Student: The target is an ABM domain-containing protein from Actinomycetota.

Target sequence: MLVVTRFVVEDPAGFPERAHAALGALAACPGYLRGSLGRAYDDPAHWTILTEWASVGAYRRALSNFDVKMHATPLLAQSLDEPSAFEELAVVAPGGELTVTASDRA

Starting binder: SKYPISYRGFEIFFGDDENLSDEKLRRYKKLFMEIFGDEVKDVIKSFEDFKKFVKEMFKEVKEYRKQ

This is the structural model for those sequences.
């Protein structure tokens, strides 16, 4: 499960610190795999938080965690209103084999 | 929806937290109003308003996701 949230940040003062706290709360949850804070190279107002989860269920349970609601949800709620949670349907490591998974969408 | 909160915003806050006790919902309302209060203060003024909001939004989001 990939979660991609994008932000438009006109005044970045304090934003990295809020993102660090959000990632810290998320990273403490069962099923968290990895995450990062990114900033667009060509547009310094655009930022992203990328997280990867073992399953959609793990991600949804993380959103139920109260430390996540306190330290991550306020920031995530300010992200652009667009689809953010994605099934991983194809994955390949450097020089590795392609792994393909059928979508659960019915 | 009659509520000025997106389905995505609702889902980000509530996750899988359907059918919570009143005690938990009161704690959730406090934090929810800190995050979204400016958007919903004219529609959600009491705990009973909040309970109705949560029930209706879970129903709406479920129907939206079936499409």
């Amino acid at each position: 499960m990939l979660v991609v949230t994008r932000f438009v940040v006109e005044d970045p003062a304090g934003f990295p610190e809020r993102a660090h706290a959000a990632l810290g709360a998320l990273a403490a949850c069962p099923g968290y795999l990895r995450g990062s804070l990114g900033r667009a190279y060509d547009d310094p107002a655009h930022w992203t938080i990328l997280t990867e989860w073992a399953s959609v269920g793990a991600y949804r349970r993380a959103l139920s965690n109260f430390d996540v609601k306190m330290h991550a949800t306020p920031l995530l709620a300010q992200s652009l209103d667009e689809p953010s949670a994605f099934e991983e349907l194809a994955v390949v490591a450097p020089g590795g084999e392609l792994t393909v998974t059928a979508s659960d969408r019915a | 929806s009659k509520y000025p909160i997106s389905y995505r915003g609702f889902e980000i806050f509530f996750g899988d937290d359907e059918n919570l006790s009143d005690e938990k919902l009161r704690r959730y309302k406090k934090l929810f109003m800190e995050i979204f209060g400016d958007e919903v203060k004219d529609v959600i003024k009491s705990f009973e308003d909040f309970k109705k909001f949560v029930k209706e939004m879970f129903k709406e989001v479920k129907e939206y996701r079936k499409q």

Tutor: All structures and outcomes here are computed predictions about the binding interface, not measurements.

Student: The first trial on the binder is Arg8Leu + Asp17Ile + Tyr28Asp. What happens?

Tutor: Arg8 hydrogen-bonds to the target's Ser79 and the backbone of its Leu80 and Glu82. Asp17 hydrogen-bonds to target Ser64 and forms a salt bridge with target Lys69, while Tyr28 rests against target Phe66 and Lys69. Predicted affinity falls, so the start remains the running best. The variant cannot be placed reliably. Leucine cannot reproduce arginine's hydrogen bonds, a plausible cause, though no replacement is tested alone.

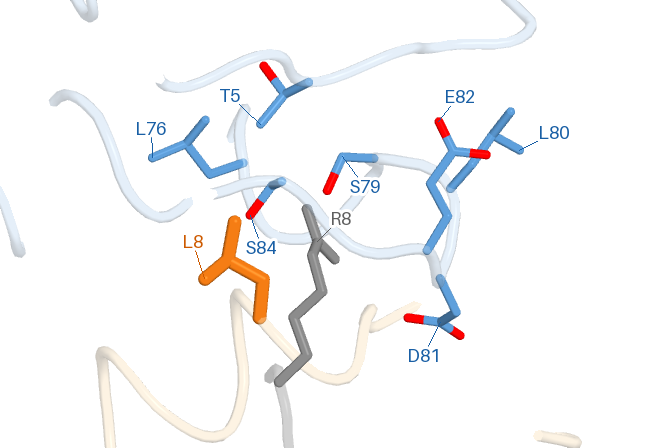
Arg8Leu near target Ser79, Leu80 and Glu82, with the old side chain gray, the new one orange and target residues blue. In every panel, a dashed line is a polar contact in that particular model; the text follows the consensus of the predictions, so the two can differ.

Student: What about Glu18Pro + Phe36Tyr + Tyr64Arg?

Tutor: Only Phe36, in helix 2, has a steady partner, target Ala77. The modelled interface improves, and this becomes the running best. Tyr36 keeps that contact, while Pro18 and Arg64 find none. The backbones of binder Phe14 and Asp16 gain hydrogen bonds to target Ser64 and Arg60 respectively, although binder Asp17 loses its hydrogen bond and salt bridge. Proline may steady that loop, but the credit cannot be divided.

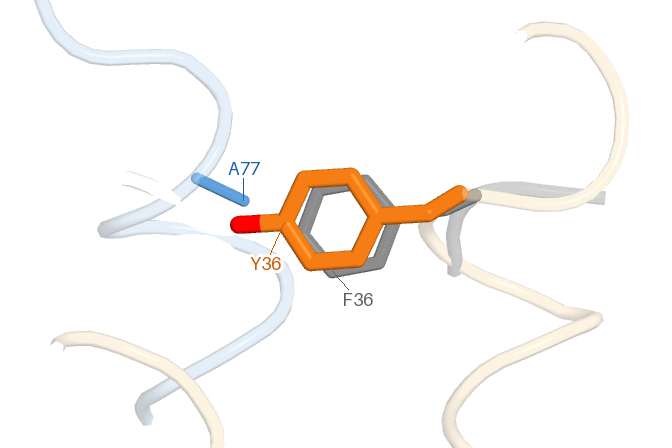
Phe36Tyr beside target Ala77.

Student: How does Ser6Tyr fare?

Tutor: Ser6, in a loop, just grazes target Asp81. The variant is a far poorer predicted binder and is dropped. Tyr6 makes no lasting target contact. The ring may be too bulky for the loop, but the contacts do not explain so large an effect.

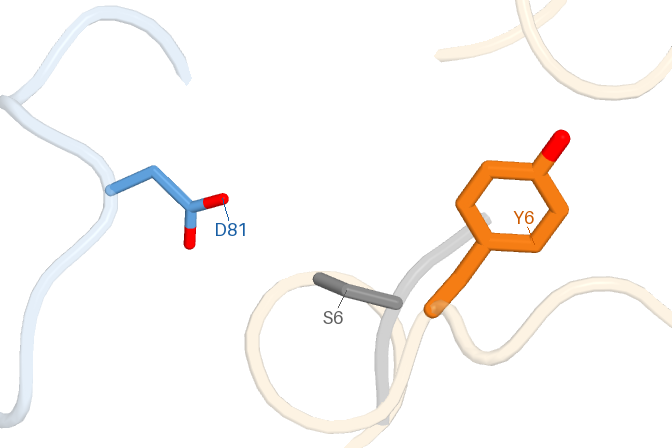
Ser6Tyr beside target Asp81.

Student: And Leu31Asp, in helix 2?

Tutor: Leu31 lies against target Lys69 and Met70. The modelled interaction gets weaker, so leucine stays. The binder shifts, Asp31 meets target Phe66 and Lys69, and binder Phe14 and Asp16 lose their recently gained backbone bonds. A carboxylate probably suits this largely nonpolar patch poorly, despite the nearby lysine.

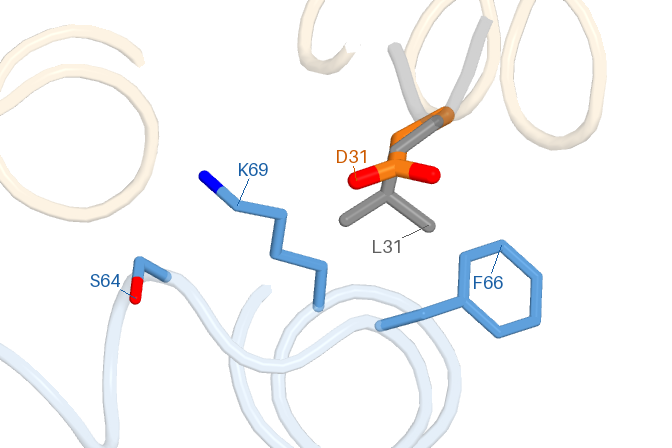
Leu31Asp with target Ser64, Phe66 and Lys69, the old binder laid onto the new pose.

Student: What comes of Glu11Leu + Phe13Met + Ile35Phe?

Tutor: Glu11 brushes target Arg60 and Leu63. Phe13 leans on target Lys69 and Thr73, its backbone bonding to that lysine, and Ile35 covers target Thr73 and Pro74. Predicted affinity falls sharply, and nothing is kept. No dependable binding arrangement emerges. Reshaping both side chains around target Thr73 may spoil the fit.

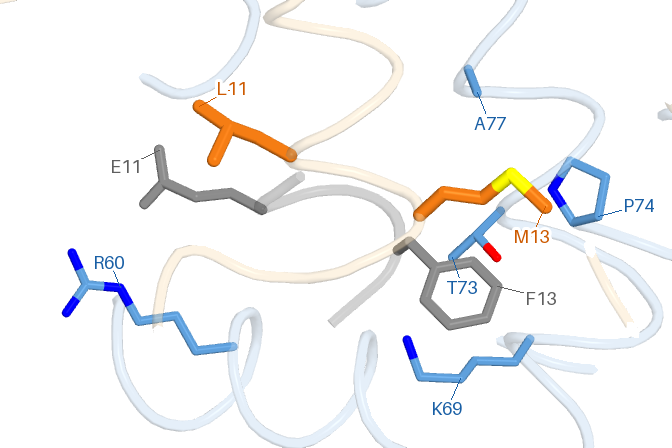
Phe13Met and Glu11Leu near target Arg60, Lys69 and Thr73.

Student: What does Phe14Glu + Gly15Leu + Asp17His do?

Tutor: All three meet target Ser64: Phe14 through a backbone hydrogen bond, Asp17 by packing, and Gly15 only lightly, as it does target Arg60 and Leu63. The modelled interface deteriorates greatly, leaving the running best unchanged. The binder has no convincing placement. Perhaps the loop needs glycine's small size, though the other replacements could also be responsible.

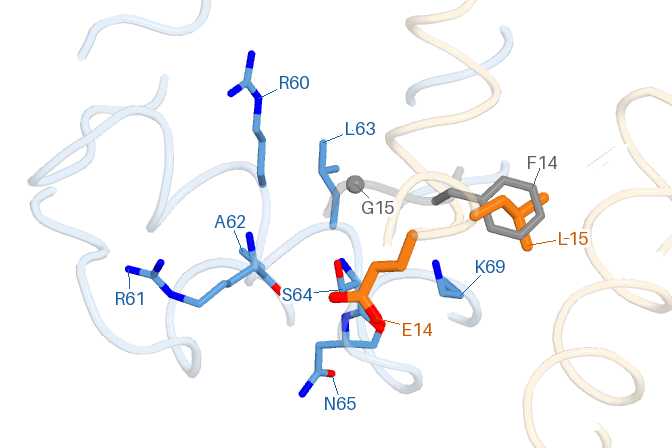
Phe14Glu and Gly15Leu near target Arg60, Leu63 and Ser64, the variant laid onto the earlier design's pose.

Student: And Gly9Lys?

Tutor: Gly9, in helix 1, has no regular partner on the target. This variant is expected to be a stronger binder and becomes the running best. Lys9 reaches target Asp81, and binder Arg8 now lies against target Glu82, although binder Asp17 and Ile35 lose some packing. A long, positive side chain probably complements this acidic target loop, and lysine also favors a helix more than glycine does.

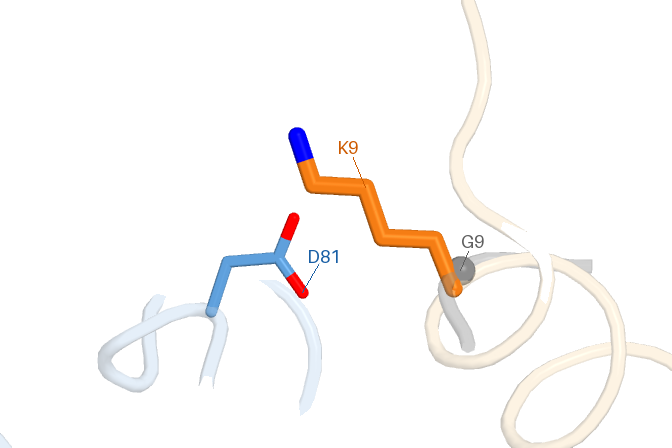
Gly9Lys beside target Asp81.

Student: What about Val40Met?

Tutor: Val40, in helix 2, does not engage the target. Predicted affinity is about the same, so valine stays. Met40 makes no steady contact either, which probably explains the result. A backbone hydrogen bond appears from binder Gln67 to target Arg105, without evident benefit.

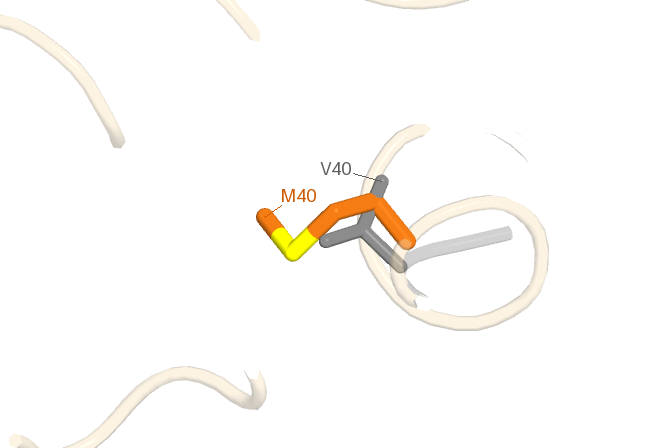
Val40Met, with no target residue close enough to draw.

Student: How does Ser6His + Phe13Tyr + Arg65Asn turn out?

Tutor: Ser6 skims target Asp81, and Phe13 contacts target Lys69 and Thr73. Arg65, in helix 3, sits against target Arg60 despite their like charges. The modelled interaction gets much weaker, and the set is discarded. No trustworthy pose is found. Tyrosine's hydroxyl may fit badly at position 13, but position 6 has also proved sensitive.

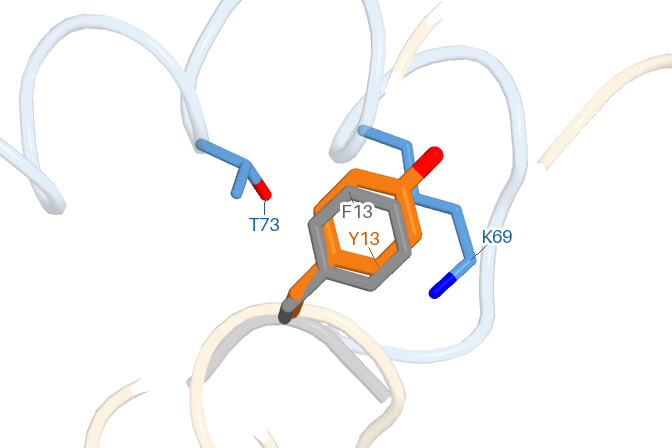
Phe13Tyr with target Lys69 and Thr73.

Student: What follows from Phe13Met + Gly15Ala + Arg27Lys?

Tutor: Phe13 rests on target Thr73, Gly15 grazes target Arg60, Leu63 and Ser64, and Arg27 lies along target Phe66. This is a much poorer predicted binder, so none is adopted. Met13 keeps the backbone bond to target Lys69 but loses Thr73, while Lys27 still meets Phe66. Ala15 presses on target Arg60 and Leu63, and binder Phe14 and Asp16 lose their backbone bonds. The missing ring may matter, or the added methyl may push the loop away.

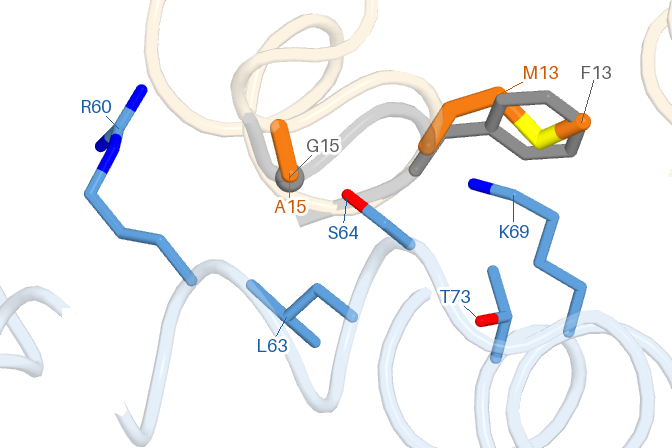
Phe13Met and Gly15Ala with target Arg60, Leu63, Ser64, Lys69 and Thr73.

Student: And Ile12Trp + Arg65Asp + Gln67Met?

Tutor: Ile12 touches target Leu76, Arg65 adjoins target Arg60, and Gln67 brushes target Arg105 and Ala106. Predicted affinity drops steeply, and the running best stands. Trp12 contacts target Leu76 and Ala77, Asp65 only grazes Arg105, and Met67 has no partner. Binder Arg8 loses its hydrogen bonds to target Ser79, Leu80 and Ser84, possibly because the bulky tryptophan displaces helix 1.

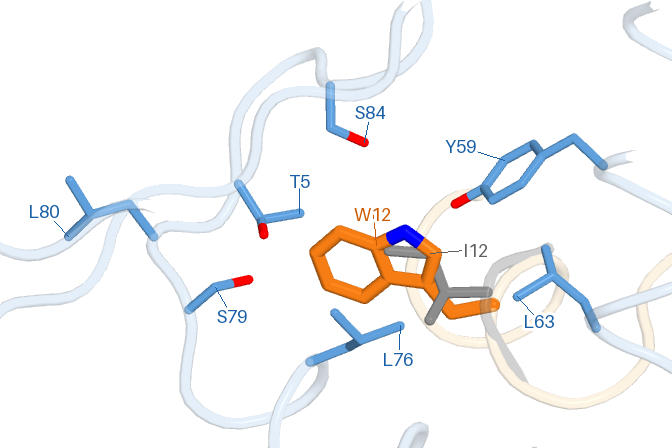
Ile12Trp near target Leu76, Ser79, Leu80 and Ser84.

Student: What does Ile35Phe do by itself?

Tutor: Ile35 currently sits against target Pro74. The modelled interface deteriorates markedly, so isoleucine is retained. Phe35 touches both target Thr73 and Pro74, and binder Tyr28 gains a hydrogen bond to the backbone of target Ser64, but binder Arg8 loses its bond to target Ser84. The contacts hardly explain the size of the effect; the ring may be too large to seat well.

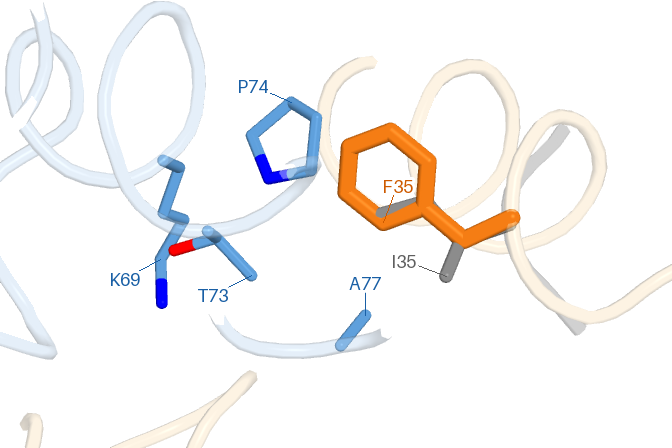
Ile35Phe with target Lys69, Thr73, Pro74 and Ala77.

Student: What about Ile12Leu + Phe13Thr + Arg64Tyr?

Tutor: Ile12 meets target Leu76, Phe13 meets target Lys69 and Thr73, and the backbone of Arg64 bonds to target Arg105. The variant is expected to be a far weaker binder and is set aside. Its position on the target is uncertain. Threonine probably cannot fill the space of phenylalanine's ring, though that replacement is not isolated.

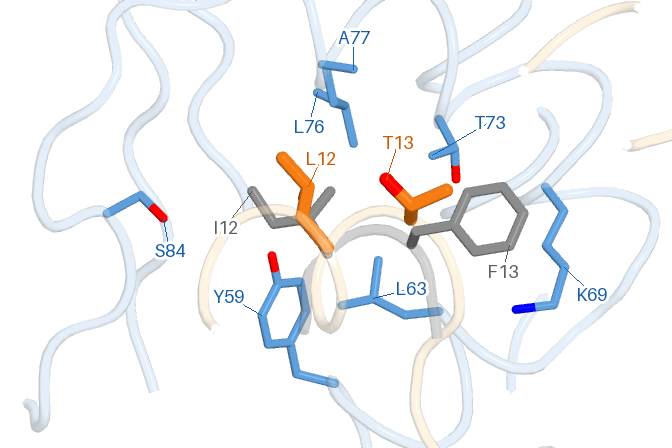
Ile12Leu and Phe13Thr near target Lys69, Thr73 and Leu76.

Student: And Lys52Glu?

Tutor: Lys52, in helix 3, has no consistent target contact. The modelled interaction is essentially unchanged, and lysine stays. Glu52 also lacks a partner, so the charge here seems unimportant. Binder Phe14 and Asp16 lose their bonds to target Ser64, and binder Arg27 leaves target Phe66, at no clear cost.

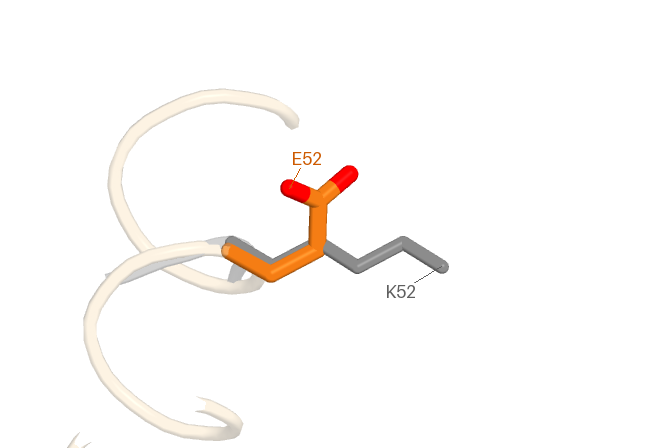
Lys52Glu, with no target residue near enough to show.

Student: How does Arg8Asp + Gly15Val + Ile35Tyr fare?

Tutor: Arg8 now hydrogen-bonds to target Ser79, Leu80, Glu82 and Ser84 and forms a salt bridge with target Asp81. Gly15 skims target Arg60, Leu63 and Ser64, and Ile35 touches target Pro74. Predicted affinity falls a long way, and nothing carries forward. No reliable complex emerges. The acidic target loop would probably repel Asp8, and extra bulk at 15 and 35 may contribute.

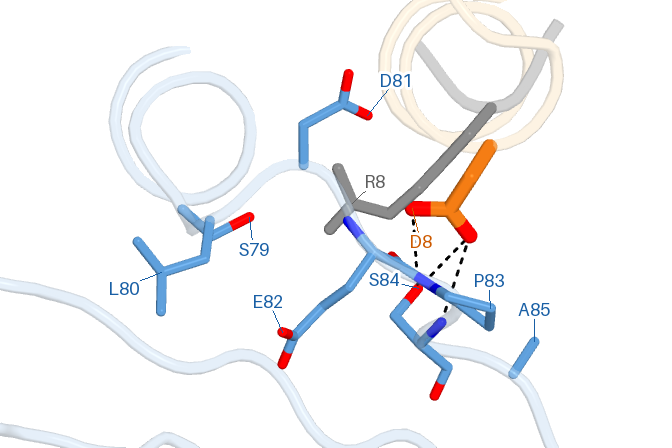
Arg8Asp beside the target stretch from Ser79 to Ala85.

Student: What happens with Asp16Glu + Asp17Lys + Arg65Trp?

Tutor: Both aspartates bond through their backbones to target Ser64. Asp16 also bonds to the backbone of target Arg60, which Arg65 touches. The modelled interface is about as good as before, so the running best holds. Glu16 adds a salt bridge to target Arg61, Lys17 loses contact, and Trp65 spreads over target Val56, Tyr59, Arg60 and Ala85. However, binder Arg8 gives up its bonds to target Ser79, Leu80 and Asp81, so gains and losses may cancel.

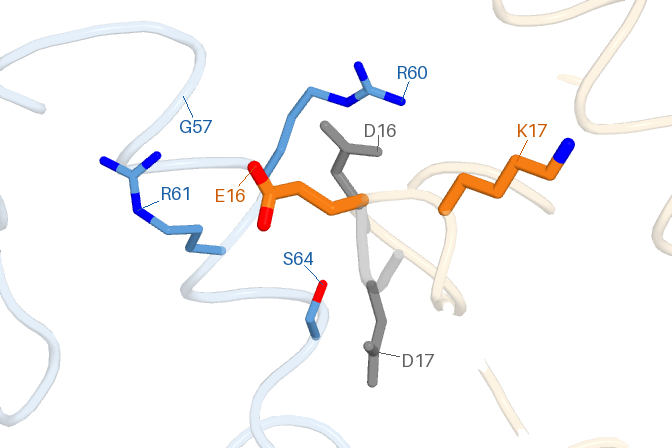
Asp16Glu and Asp17Lys with target Gly57, Arg60, Arg61 and Ser64.

Student: And Arg8His + Leu31Tyr + Arg65Lys?

Tutor: Arg8 grips the target loop around Asp81, Leu31 touches target Lys69, and Arg65 lies against target Arg60. The result is a far poorer predicted binder, and it is not kept. His8 preserves most of the hydrogen bonds but lacks the salt bridge. Tyr31 meets target Phe66 and Met70 instead, and Lys65 still puts positive charge near Arg60. Losing the charge at 8 is a plausible cause, as is the larger side chain at 31.

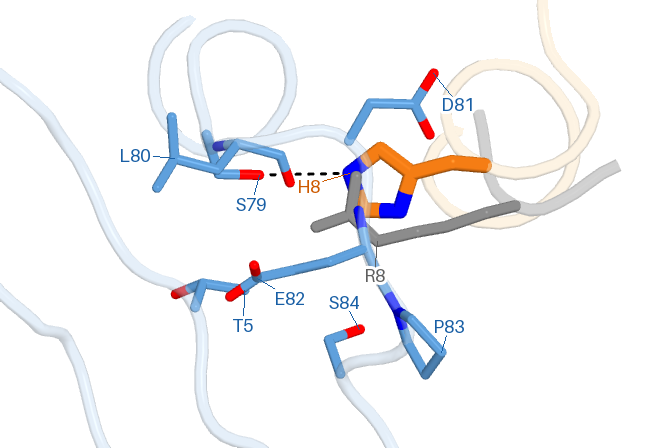
Arg8His near target Ser79, Asp81, Glu82 and Ser84.

Student: What comes of Asn19Asp + Tyr28Asp + Val40Met?

Tutor: Only Tyr28 has steady contacts, with target Phe66 and Lys69. Predicted affinity rises, making this the running best. Asp28 forms a salt bridge with that lysine, while Asp19 and Met40 have no partners. Binder Ile35 regains target Thr73, although hydrogen bonds to target Ser64 and Ser84 disappear. The salt bridge is the likeliest reason, since Val40Met alone changes little, but Asp19 may contribute. Tyr28Asp also appears in the first trial, where its companions may have masked a benefit.

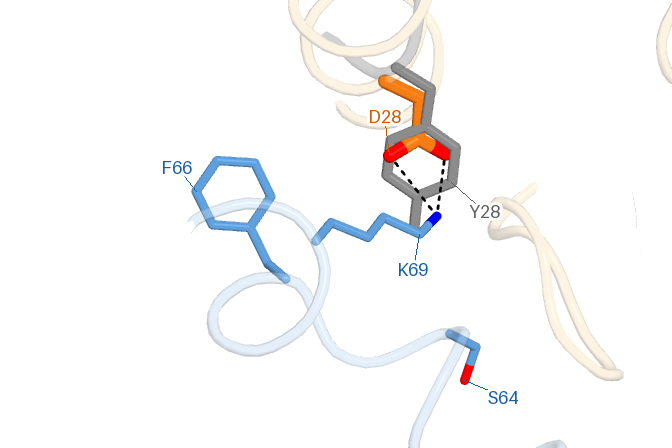
Tyr28Asp with target Ser64, Phe66 and Lys69.

Student: Which design is best overall?

Tutor: This last one, which is expected to be a far stronger binder than the start. It carries Gly9Lys + Glu18Pro + Asn19Asp + Tyr28Asp + Phe36Tyr + Val40Met + Tyr64Arg.

Final sequence: SKYPISYRKFEIFFGDDPDLSDEKLRRDKKLFMEIYGDEMKDVIKSFEDFKKFVKEMFKEVKERRKQ

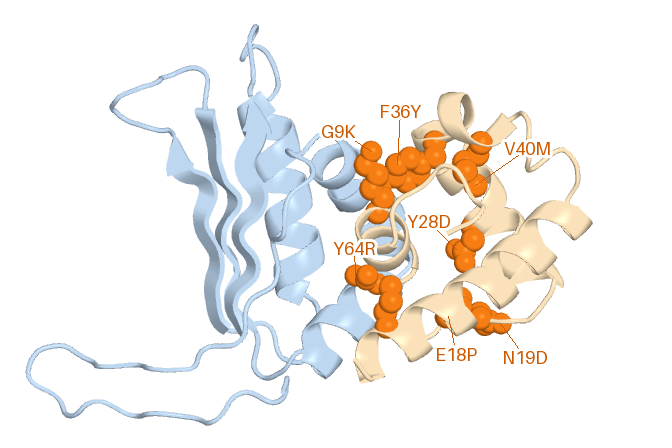
The whole final complex, with the target pale blue, the binder pale orange and side chains that differ from the start as orange spheres.

Student: So what does this target want from a binder?

Tutor: The predictions favor matched charges around a closely fitted nonpolar patch. In helix 1, they favor arginine at 8, for its charge and hydrogen bonds, and lysine at 9, both facing the target's acidic loop around Asp81. Binder Phe13 covers target Lys69 and Thr73. In helix 2, they favor aspartate at 28 opposite target Lys69, with medium-sized aliphatic side chains nearby: Leu31 on that lysine and Ile35 on target Thr73 and Pro74. Binder Arg27 adds contact with target Phe66, and binder Asp16 and Arg65 with target Arg60, though those two tolerate some change.

Single replacements argue against tyrosine at 6, aspartate at 31 and phenylalanine at 35. Every variant that replaces Arg8, Ile12, Phe13 or Gly15 is also a poorer predicted binder, so these seem best preserved, although that evidence comes only from combined replacements.